Engineer: The target is a bacterial DUF4258 domain-containing protein: MKIIRFDRHARRRMKERNVTEEEAKITIHEPEYVEPSIKGRKNAYRFINNRFLRVTFREEYDNILVITVTVRKKHFKKGIYENRI

The starting minibinder is: QPFDPDNVQAAEALLLRVVRDAKAQGVTEPSEDELFRRFYARFSRYGGSRQDANDVVDLYFAPD

A model of the two together, with the target as the first chain:
């Protein structure tokens, strides 16, 4: 497993949003869904601690850098924007 | 195809379009507040919330 590091920005958002390192790591290791994000990042999603958690991260050669976290009471709608006809 | 502001990829695509349009108008490096204002002006017309707009802009300005 790659080592998971947290950017200073991510730690600030985690404190503001009461997201633990363990919750973020579980979401990265055992996501319900993963999709690409902007700037070559990825979004991992998991329902955890009675909230929908999104962890935005960048994979590096020998580690994973968590960029930010987001929590919501409603689902994150997933999938390609143009997949509806 | 209607824009769905709750679709994560749609919201991120709109953000990148707003950045591209700003650059075309000569604003190559908008501040976080300026990008939020530009993004939310469009996002809110589709029913997107202010909180969700803040979260999308956060993705763009979060440092690597």
């Amino acid at each position: 497993m790659k080592i998971i590091r947290f950017d200073r920005h991510a730690r600030r958002r985690m404190k503001e949003r009461n997201v633990t390192e363990e919750e973020a790591k579980i979401t990265i290791h055992e996501p319900e869904y993963v999709e690409p994000s902007i700037k070559g990042r990825k979004n991992a999603y998991r329902f955890i601690n009675n909230r929908f958690l999104r962890v935005t991260f960048r994979e590096e050669y020998d580690n994973i850098l968590v960029i930010t976290v987001t929590v919501r009471k409603k689902h994150f709608k997933k999938g390609i924007y143009e997949n509806r006809i | 195809q209607p824009f769905d502001p709750d679709n994560v990829q749609a919201a991120e695509a709109l953000l990148l379009r707003v950045v591209r349009d700003a650059k075309a108008q000569g604003v190559t490096e908008p501040s976080e507040d300026e990008l939020f204002r530009r993004f939310y002006a469009r996002f809110s017309r589709y029913g997107g919330s202010r909180q969700d707009a803040n979260d999308v802009v956060d993705l763009y300005f979060a440092p690597d």

Analyst: All structures and effects on binding are computed predictions, presumably reasonable guesses, and none is measured.

Engineer: What does p.Gln1Lys do to the binder?

Analyst: Predicted affinity is about the same, so the starting design remains the parent. Gln1 has no steady partner, while Lys1 forms a salt bridge with target Glu82. A charge pair at a flexible chain end may be worth little.

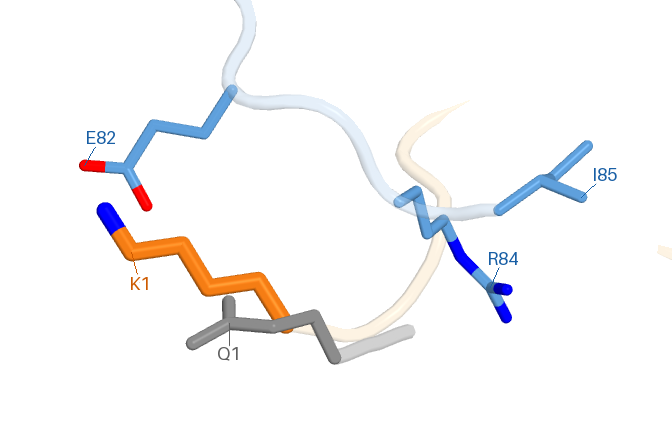
The p.Gln1Lys change, with the old side chain gray, the new one orange, and target Glu82, Arg84 and Ile85 blue. Only one of the repeated predictions is pictured each time, with dashes for its possible hydrogen bonds; a bond that most other predictions lack is treated as absent in the text.

Engineer: And p.Asp6Lys, in the opening loop?

Analyst: Predicted affinity hardly moves, and the parent stays. Lysine still rests against target Lys77 but loses the salt bridge to target Lys74. A new bridge between binder Asp55 and target Arg72 may compensate.

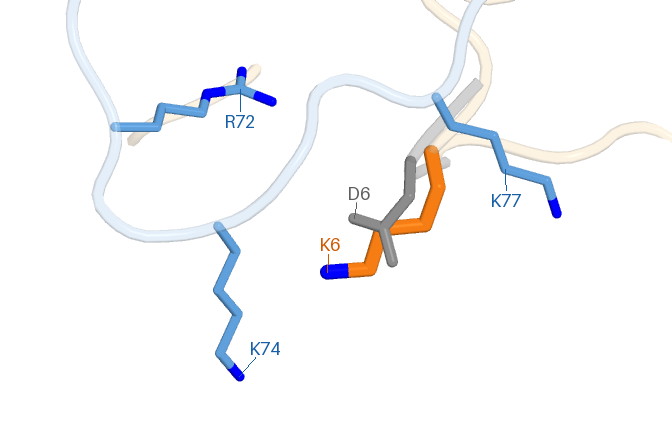
The p.Asp6Lys change near target Arg72, Lys74 and Lys77.

Engineer: What about p.Asn7Asp next door?

Analyst: Predicted affinity is higher, and this candidate becomes the parent. Both residues only graze the target loop around Lys77. Binder Val8 gains packing against target Tyr45 but loses its backbone hydrogen bond to Lys77, and binder Ala10 leaves target Tyr81. Negative charge may suit this lysine-rich loop, though the contacts give no clear explanation.

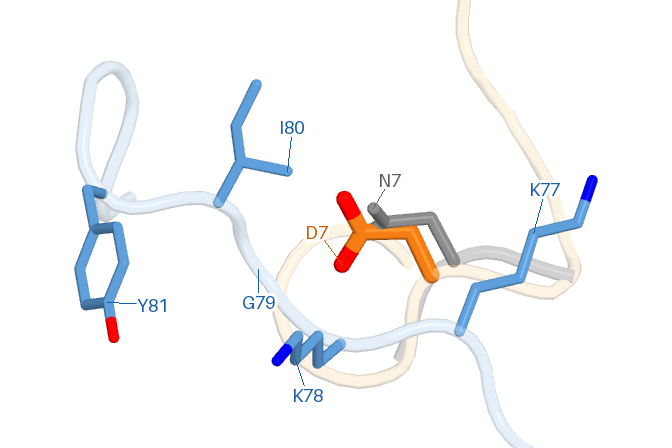
The p.Asn7Asp change beside target residues Lys77 through Tyr81.

Engineer: How does p.Asp58Asn fare in the third helix?

Analyst: It leaves predicted affinity about level and is not kept. Aspartate hydrogen-bonds to target His9 and Thr68 and pairs with target Arg13, whereas asparagine merely brushes Arg13. Those bonds appear dispensable when a similarly sized polar residue takes over.

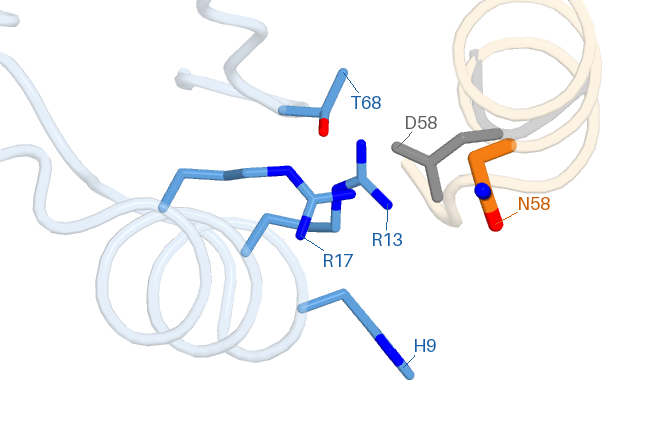
The p.Asp58Asn change among target His9, Arg13, Arg17 and Thr68.

Engineer: What happens with p.Ala13Gln/p.Tyr60Glu?

Analyst: Predicted affinity is much lower, so both are dropped. Binder position 13 has no steady target contact either way. Tyr60 lies against target Ile38 and Lys39, with a backbone hydrogen bond to the latter; glutamate offers only a salt bridge to Lys39. Lost aromatic packing is the likelier cause, although the changes are not separated.

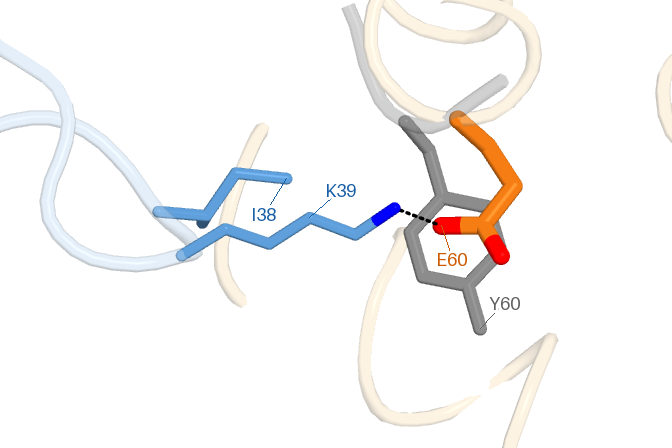
The p.Tyr60Glu change beside target Ile38 and Lys39.

Engineer: Back in the opening loop, p.Asp4Lys?

Analyst: This candidate has far lower predicted affinity and is discarded. Asp4's salt bridge to target Lys77 gives way to packing against target Tyr81, and binder Asp6 loses hold of target Lys74 and Lys77. Reversing the charge probably unsettles the loop against these lysines.

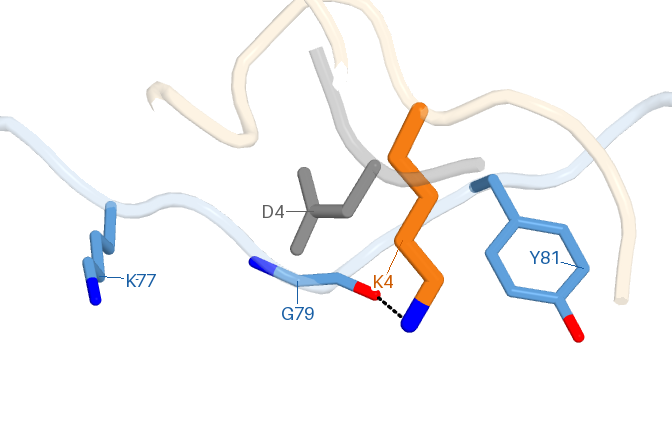
The p.Asp4Lys change near target Lys77, Gly79 and Tyr81.

Engineer: And p.Asp64Glu at the binder's far end?

Analyst: Predicted affinity is lower, so the parent stands. Glutamate keeps the salt bridge and backbone hydrogen bond to target Arg58 but loses the bridge to target Arg41. Since the charge is unchanged, the extra length may fit poorly.

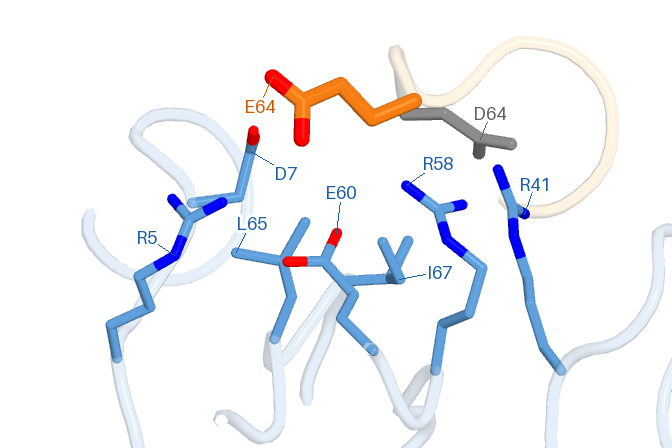
The p.Asp64Glu change near target Asp7, Arg41, Arg58 and Leu65.

Engineer: What comes of p.Gln9Met/p.Asp64Asn?

Analyst: Higher predicted affinity makes this the new parent. In the first helix, Met9 gives up glutamine's hydrogen bond to target Glu35 but packs against both Glu35 and neighbouring Pro36. Asn64 trades the salt bridges to target Arg41 and Arg58 for a hydrogen bond to target Asp7 and contact with target Leu65, keeping the backbone bond to Arg58. A neutral amide may suit that mixed-charge patch, but either change could carry the gain.

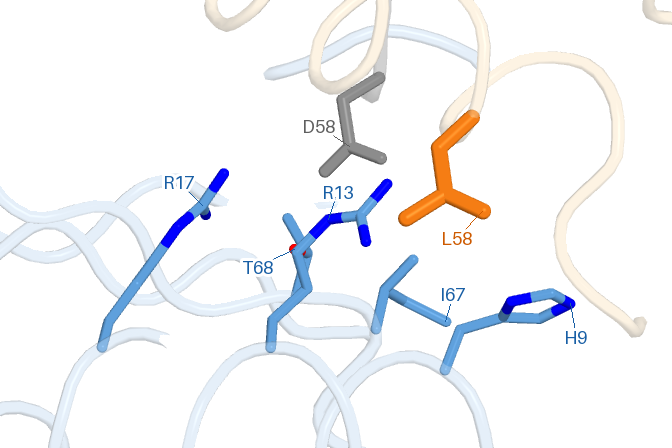
Engineer: Stepping back to the parent as it stands before that pair, what about p.Asp58Leu?

Analyst: Predicted affinity is much lower, and leucine is not kept. It touches target His9 but cannot replace aspartate's polar bonds. Binder Asp55 picks up target Arg13 while leaving target Thr70, and binder Ala62 leaves His9. Since asparagine is tolerated, the trouble is probably hydrophobic bulk in a polar site.

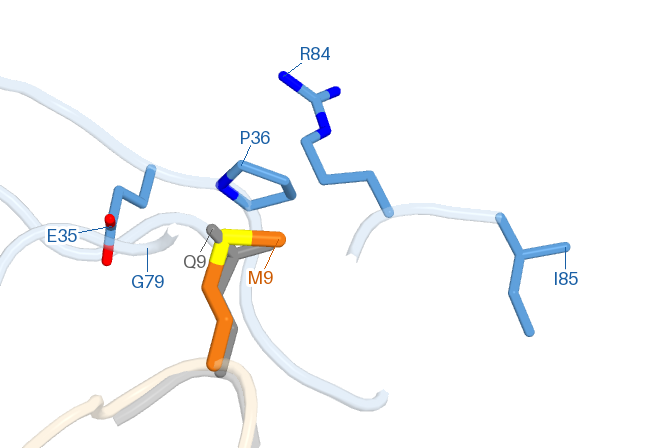
The p.Gln9Met change near target Glu35 and Pro36.

Engineer: From the parent carrying Met9 and Asn64, what does p.Met9Glu do?

Analyst: Predicted affinity is essentially unchanged, and Met9 stays. Glutamate exchanges the packing for a salt bridge with target Lys78, while sitting close to the like-charged target Glu35. Binder Asp6 and Asp52 also lose their bridges to target Arg72. The gains and losses may cancel.

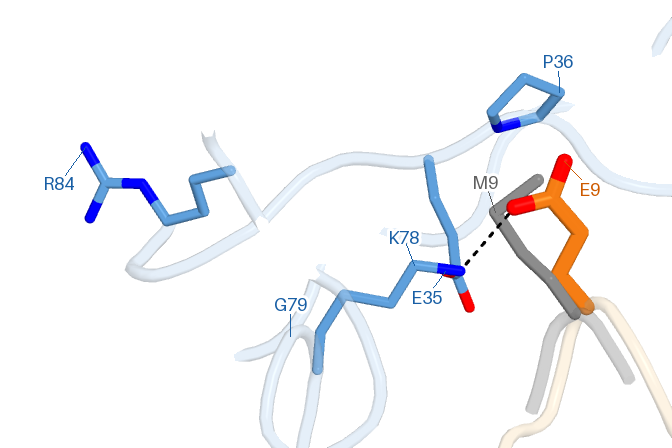
The p.Met9Glu change near target Glu35, Pro36 and Lys78.

Engineer: And p.Val56Ala in the third helix?

Analyst: Predicted affinity is higher, so Ala56 joins the parent. Neither residue steadily touches the target, and binder Asp52 loses a salt bridge to target Lys74, so the contacts do not explain the gain.

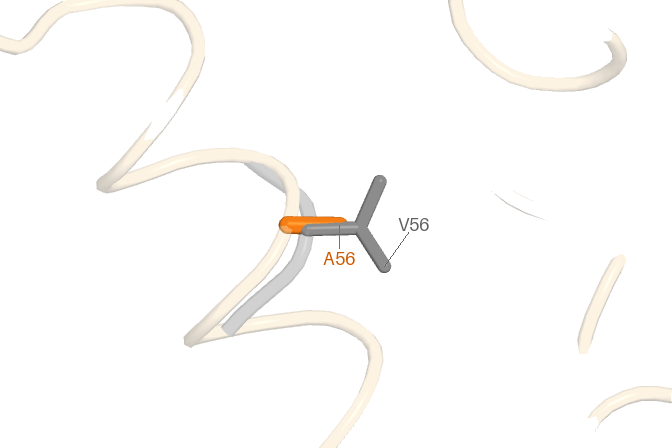
The p.Val56Ala change, with no target residue close enough to draw.

Engineer: How about p.Asp6Ser/p.Asp55Leu?

Analyst: The pair gives lower predicted affinity and is dropped. In this parent, Asp6 bridges target Arg72 and Lys74 and bonds to the backbone of target Lys77; serine only skims that region. Leu55 keeps the packing against target Thr70 but loses the bridge to target Arg17. Removing either acid from this basic surface could be responsible.

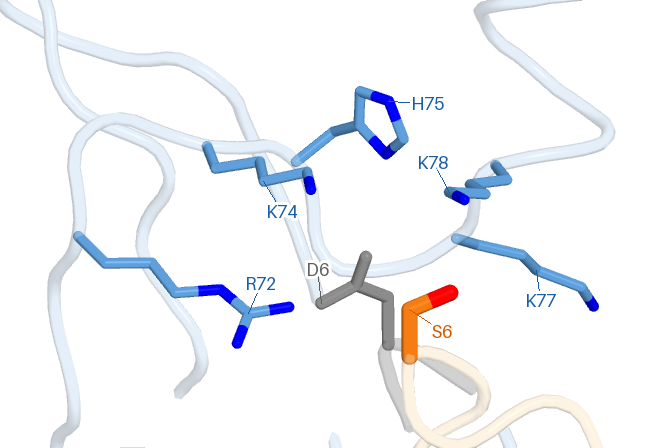
The p.Asp6Ser change near target Arg72, Lys74 and Lys77.

Engineer: What does p.Asp52Gln/p.Ala62Glu give?

Analyst: Predicted affinity is lower, and the parent stays. Gln52, in the third helix, loses the salt bridge to target Arg72. In the tail, Glu62 bridges target Lys39, Arg41 and Arg58, replacing alanine's packing against target His9 and backbone bond to Arg41. The binder also shifts its pose, so the new bridges may come at the expense of overall fit. Neither change can be blamed alone.

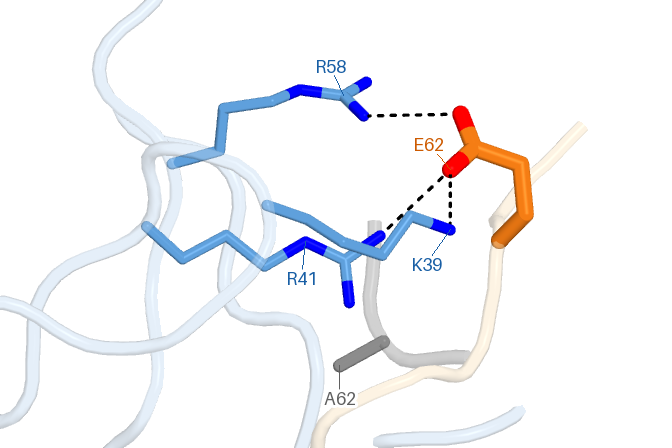
The p.Ala62Glu change near target Lys39, Arg41 and Arg58, with the old binder laid onto the new pose.

Engineer: And p.Asp52Trp/p.Ala62Trp at the same positions?

Analyst: Far lower predicted affinity rules this candidate out. Trp52 leans on target Arg72 without the salt bridge. Trp62 retains alanine's contacts, but binder Pro63 comes away from target His9. Lost charge pairing, crowding in the tail, or both may account for it.

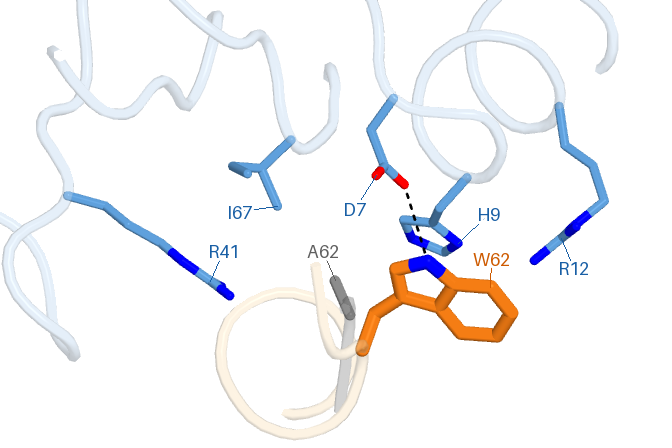
The p.Ala62Trp change near target Asp7, His9 and Arg41.

Engineer: What about p.Gln1Arg?

Analyst: There is no appreciable difference in predicted affinity, so Gln1 stays. Like lysine, arginine gives this otherwise unengaged end a salt bridge to target Glu82, again without evident benefit.

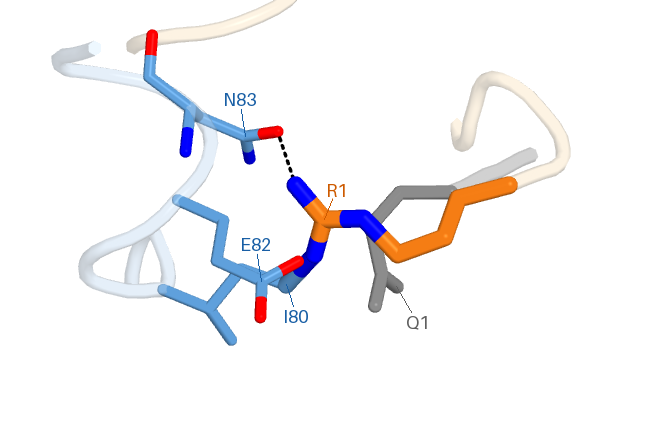
The p.Gln1Arg change near target Ile80, Glu82 and Asn83.

Engineer: In the first helix, p.Val8Gln?

Analyst: Predicted affinity is similar, and the parent is retained. Valine nestles against target Tyr45 and Phe76, while glutamine touches and hydrogen-bonds to target Arg54. The polar contact seems to make up for the hydrophobic ones.

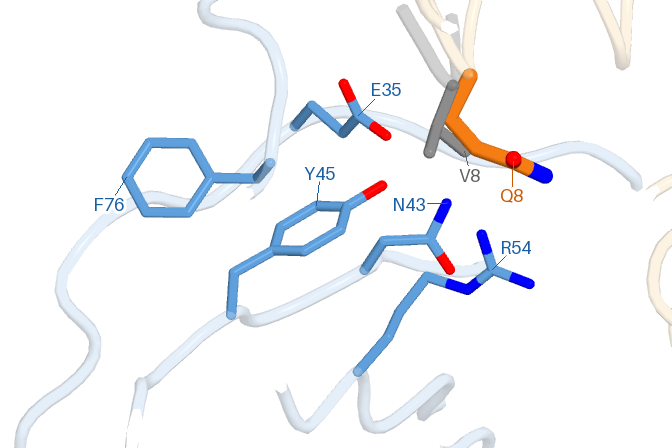
The p.Val8Gln change among target Tyr45, Arg54 and Phe76.

Engineer: How does p.Leu16Val/p.Leu59Val compare?

Analyst: Predicted affinity holds roughly steady, and neither is adopted. Val16 scarcely reaches target Ile38, which Leu16 rests against. Val59 loses target Thr56 but keeps Ile38 and the backbone bond to target Arg41. The leucines' full reach appears unnecessary.

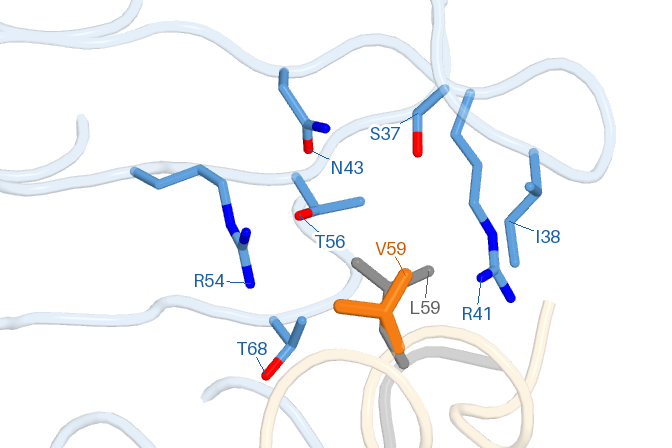
The p.Leu59Val change near target Ile38, Arg41 and Thr56.

Engineer: And p.Asp6Trp?

Analyst: Predicted affinity is much lower, so Asp6 stays. Tryptophan lies against target Phe76 and Lys78, abandoning aspartate's links to target Arg72, Lys74 and Lys77. Binder Asp4 loses its bridge to Lys77 too. Since lysine is tolerated here in an earlier parent, the bulky ring disturbing the loop is a likelier reason than lost charge alone.

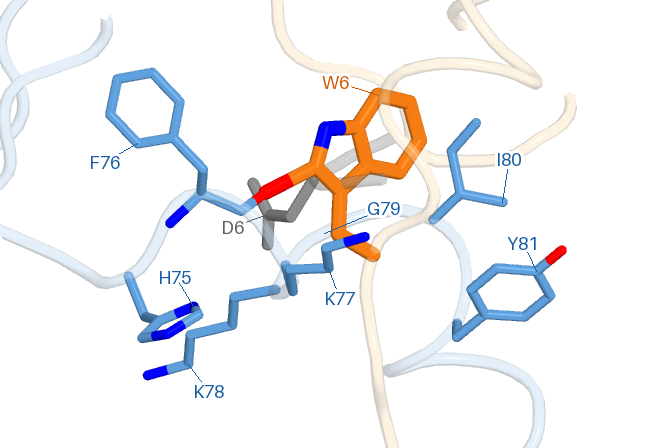
The p.Asp6Trp change near target Phe76, Lys77 and Lys78.

Engineer: What happens with p.Glu12Trp/p.Pro63Ser?

Analyst: Predicted affinity is far lower, and the parent stands. In the first helix, Glu12 hydrogen-bonds to target Ser37, Asn43 and the Ile38 backbone, while Pro63 in the tail touches target His9. This candidate cannot be placed reliably on the target, so its contacts are unknown. Losing the glutamate's network is a plausible cause, but the proline change may contribute.

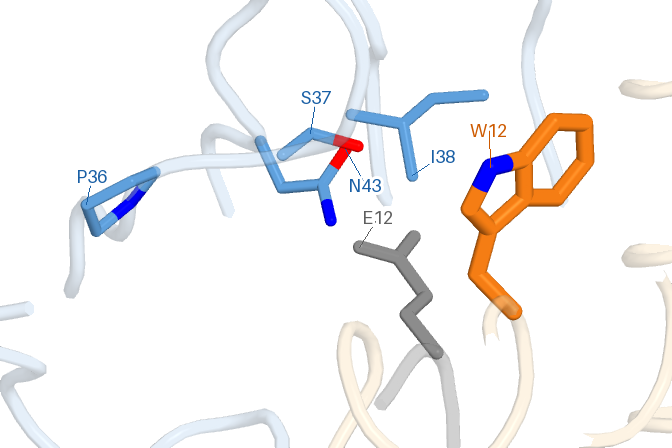
The p.Glu12Trp change near target Ser37, Ile38 and Asn43.

Engineer: Which design is best overall?

Analyst: The one carrying p.Asn7Asp/p.Gln9Met/p.Val56Ala/p.Asp64Asn, with much higher predicted affinity than the start and a confidently modelled interface: QPFDPDDVMAAEALLLRVVRDAKAQGVTEPSEDELFRRFYARFSRYGGSRQDANDAVDLYFAPN

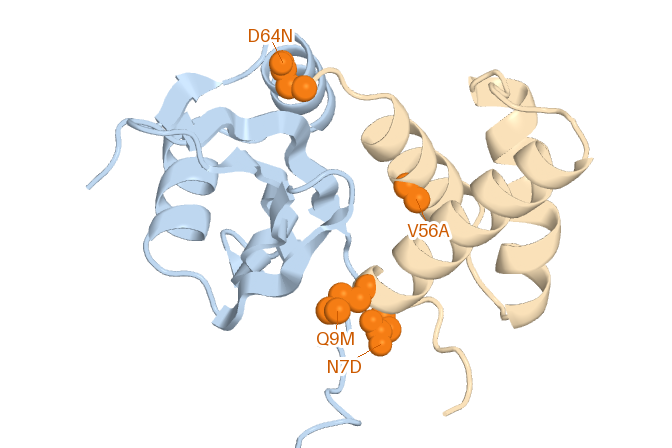
The final complex, with the target pale blue, the binder pale orange and the side chains that differ from the start as orange spheres.

Engineer: What does this target want from a binder?

Analyst: The predictions favor acidic residues facing its basic surface: binder Asp4 and Asp6 toward target Lys77, Lys74 and Arg72, and probably binder Asp52 and Asp55 toward target Arg72 and Arg17. Binder position 58 suits a small polar side chain. Around target Ile38, they favor keeping the binder's hydrogen-bonding Glu12 and aromatic Tyr60, with aliphatic residues at 16 and 59, though that evidence comes from paired changes.

They also favor binder Asp7, Ala56, and Met9 together with Asn64, while positions 1, 8 and 9 tolerate some variety. Avoid lysine at 4, tryptophan at 6 and leucine at 58, and be wary of enlarging Ala62. An added salt bridge alone is no assurance of higher predicted affinity.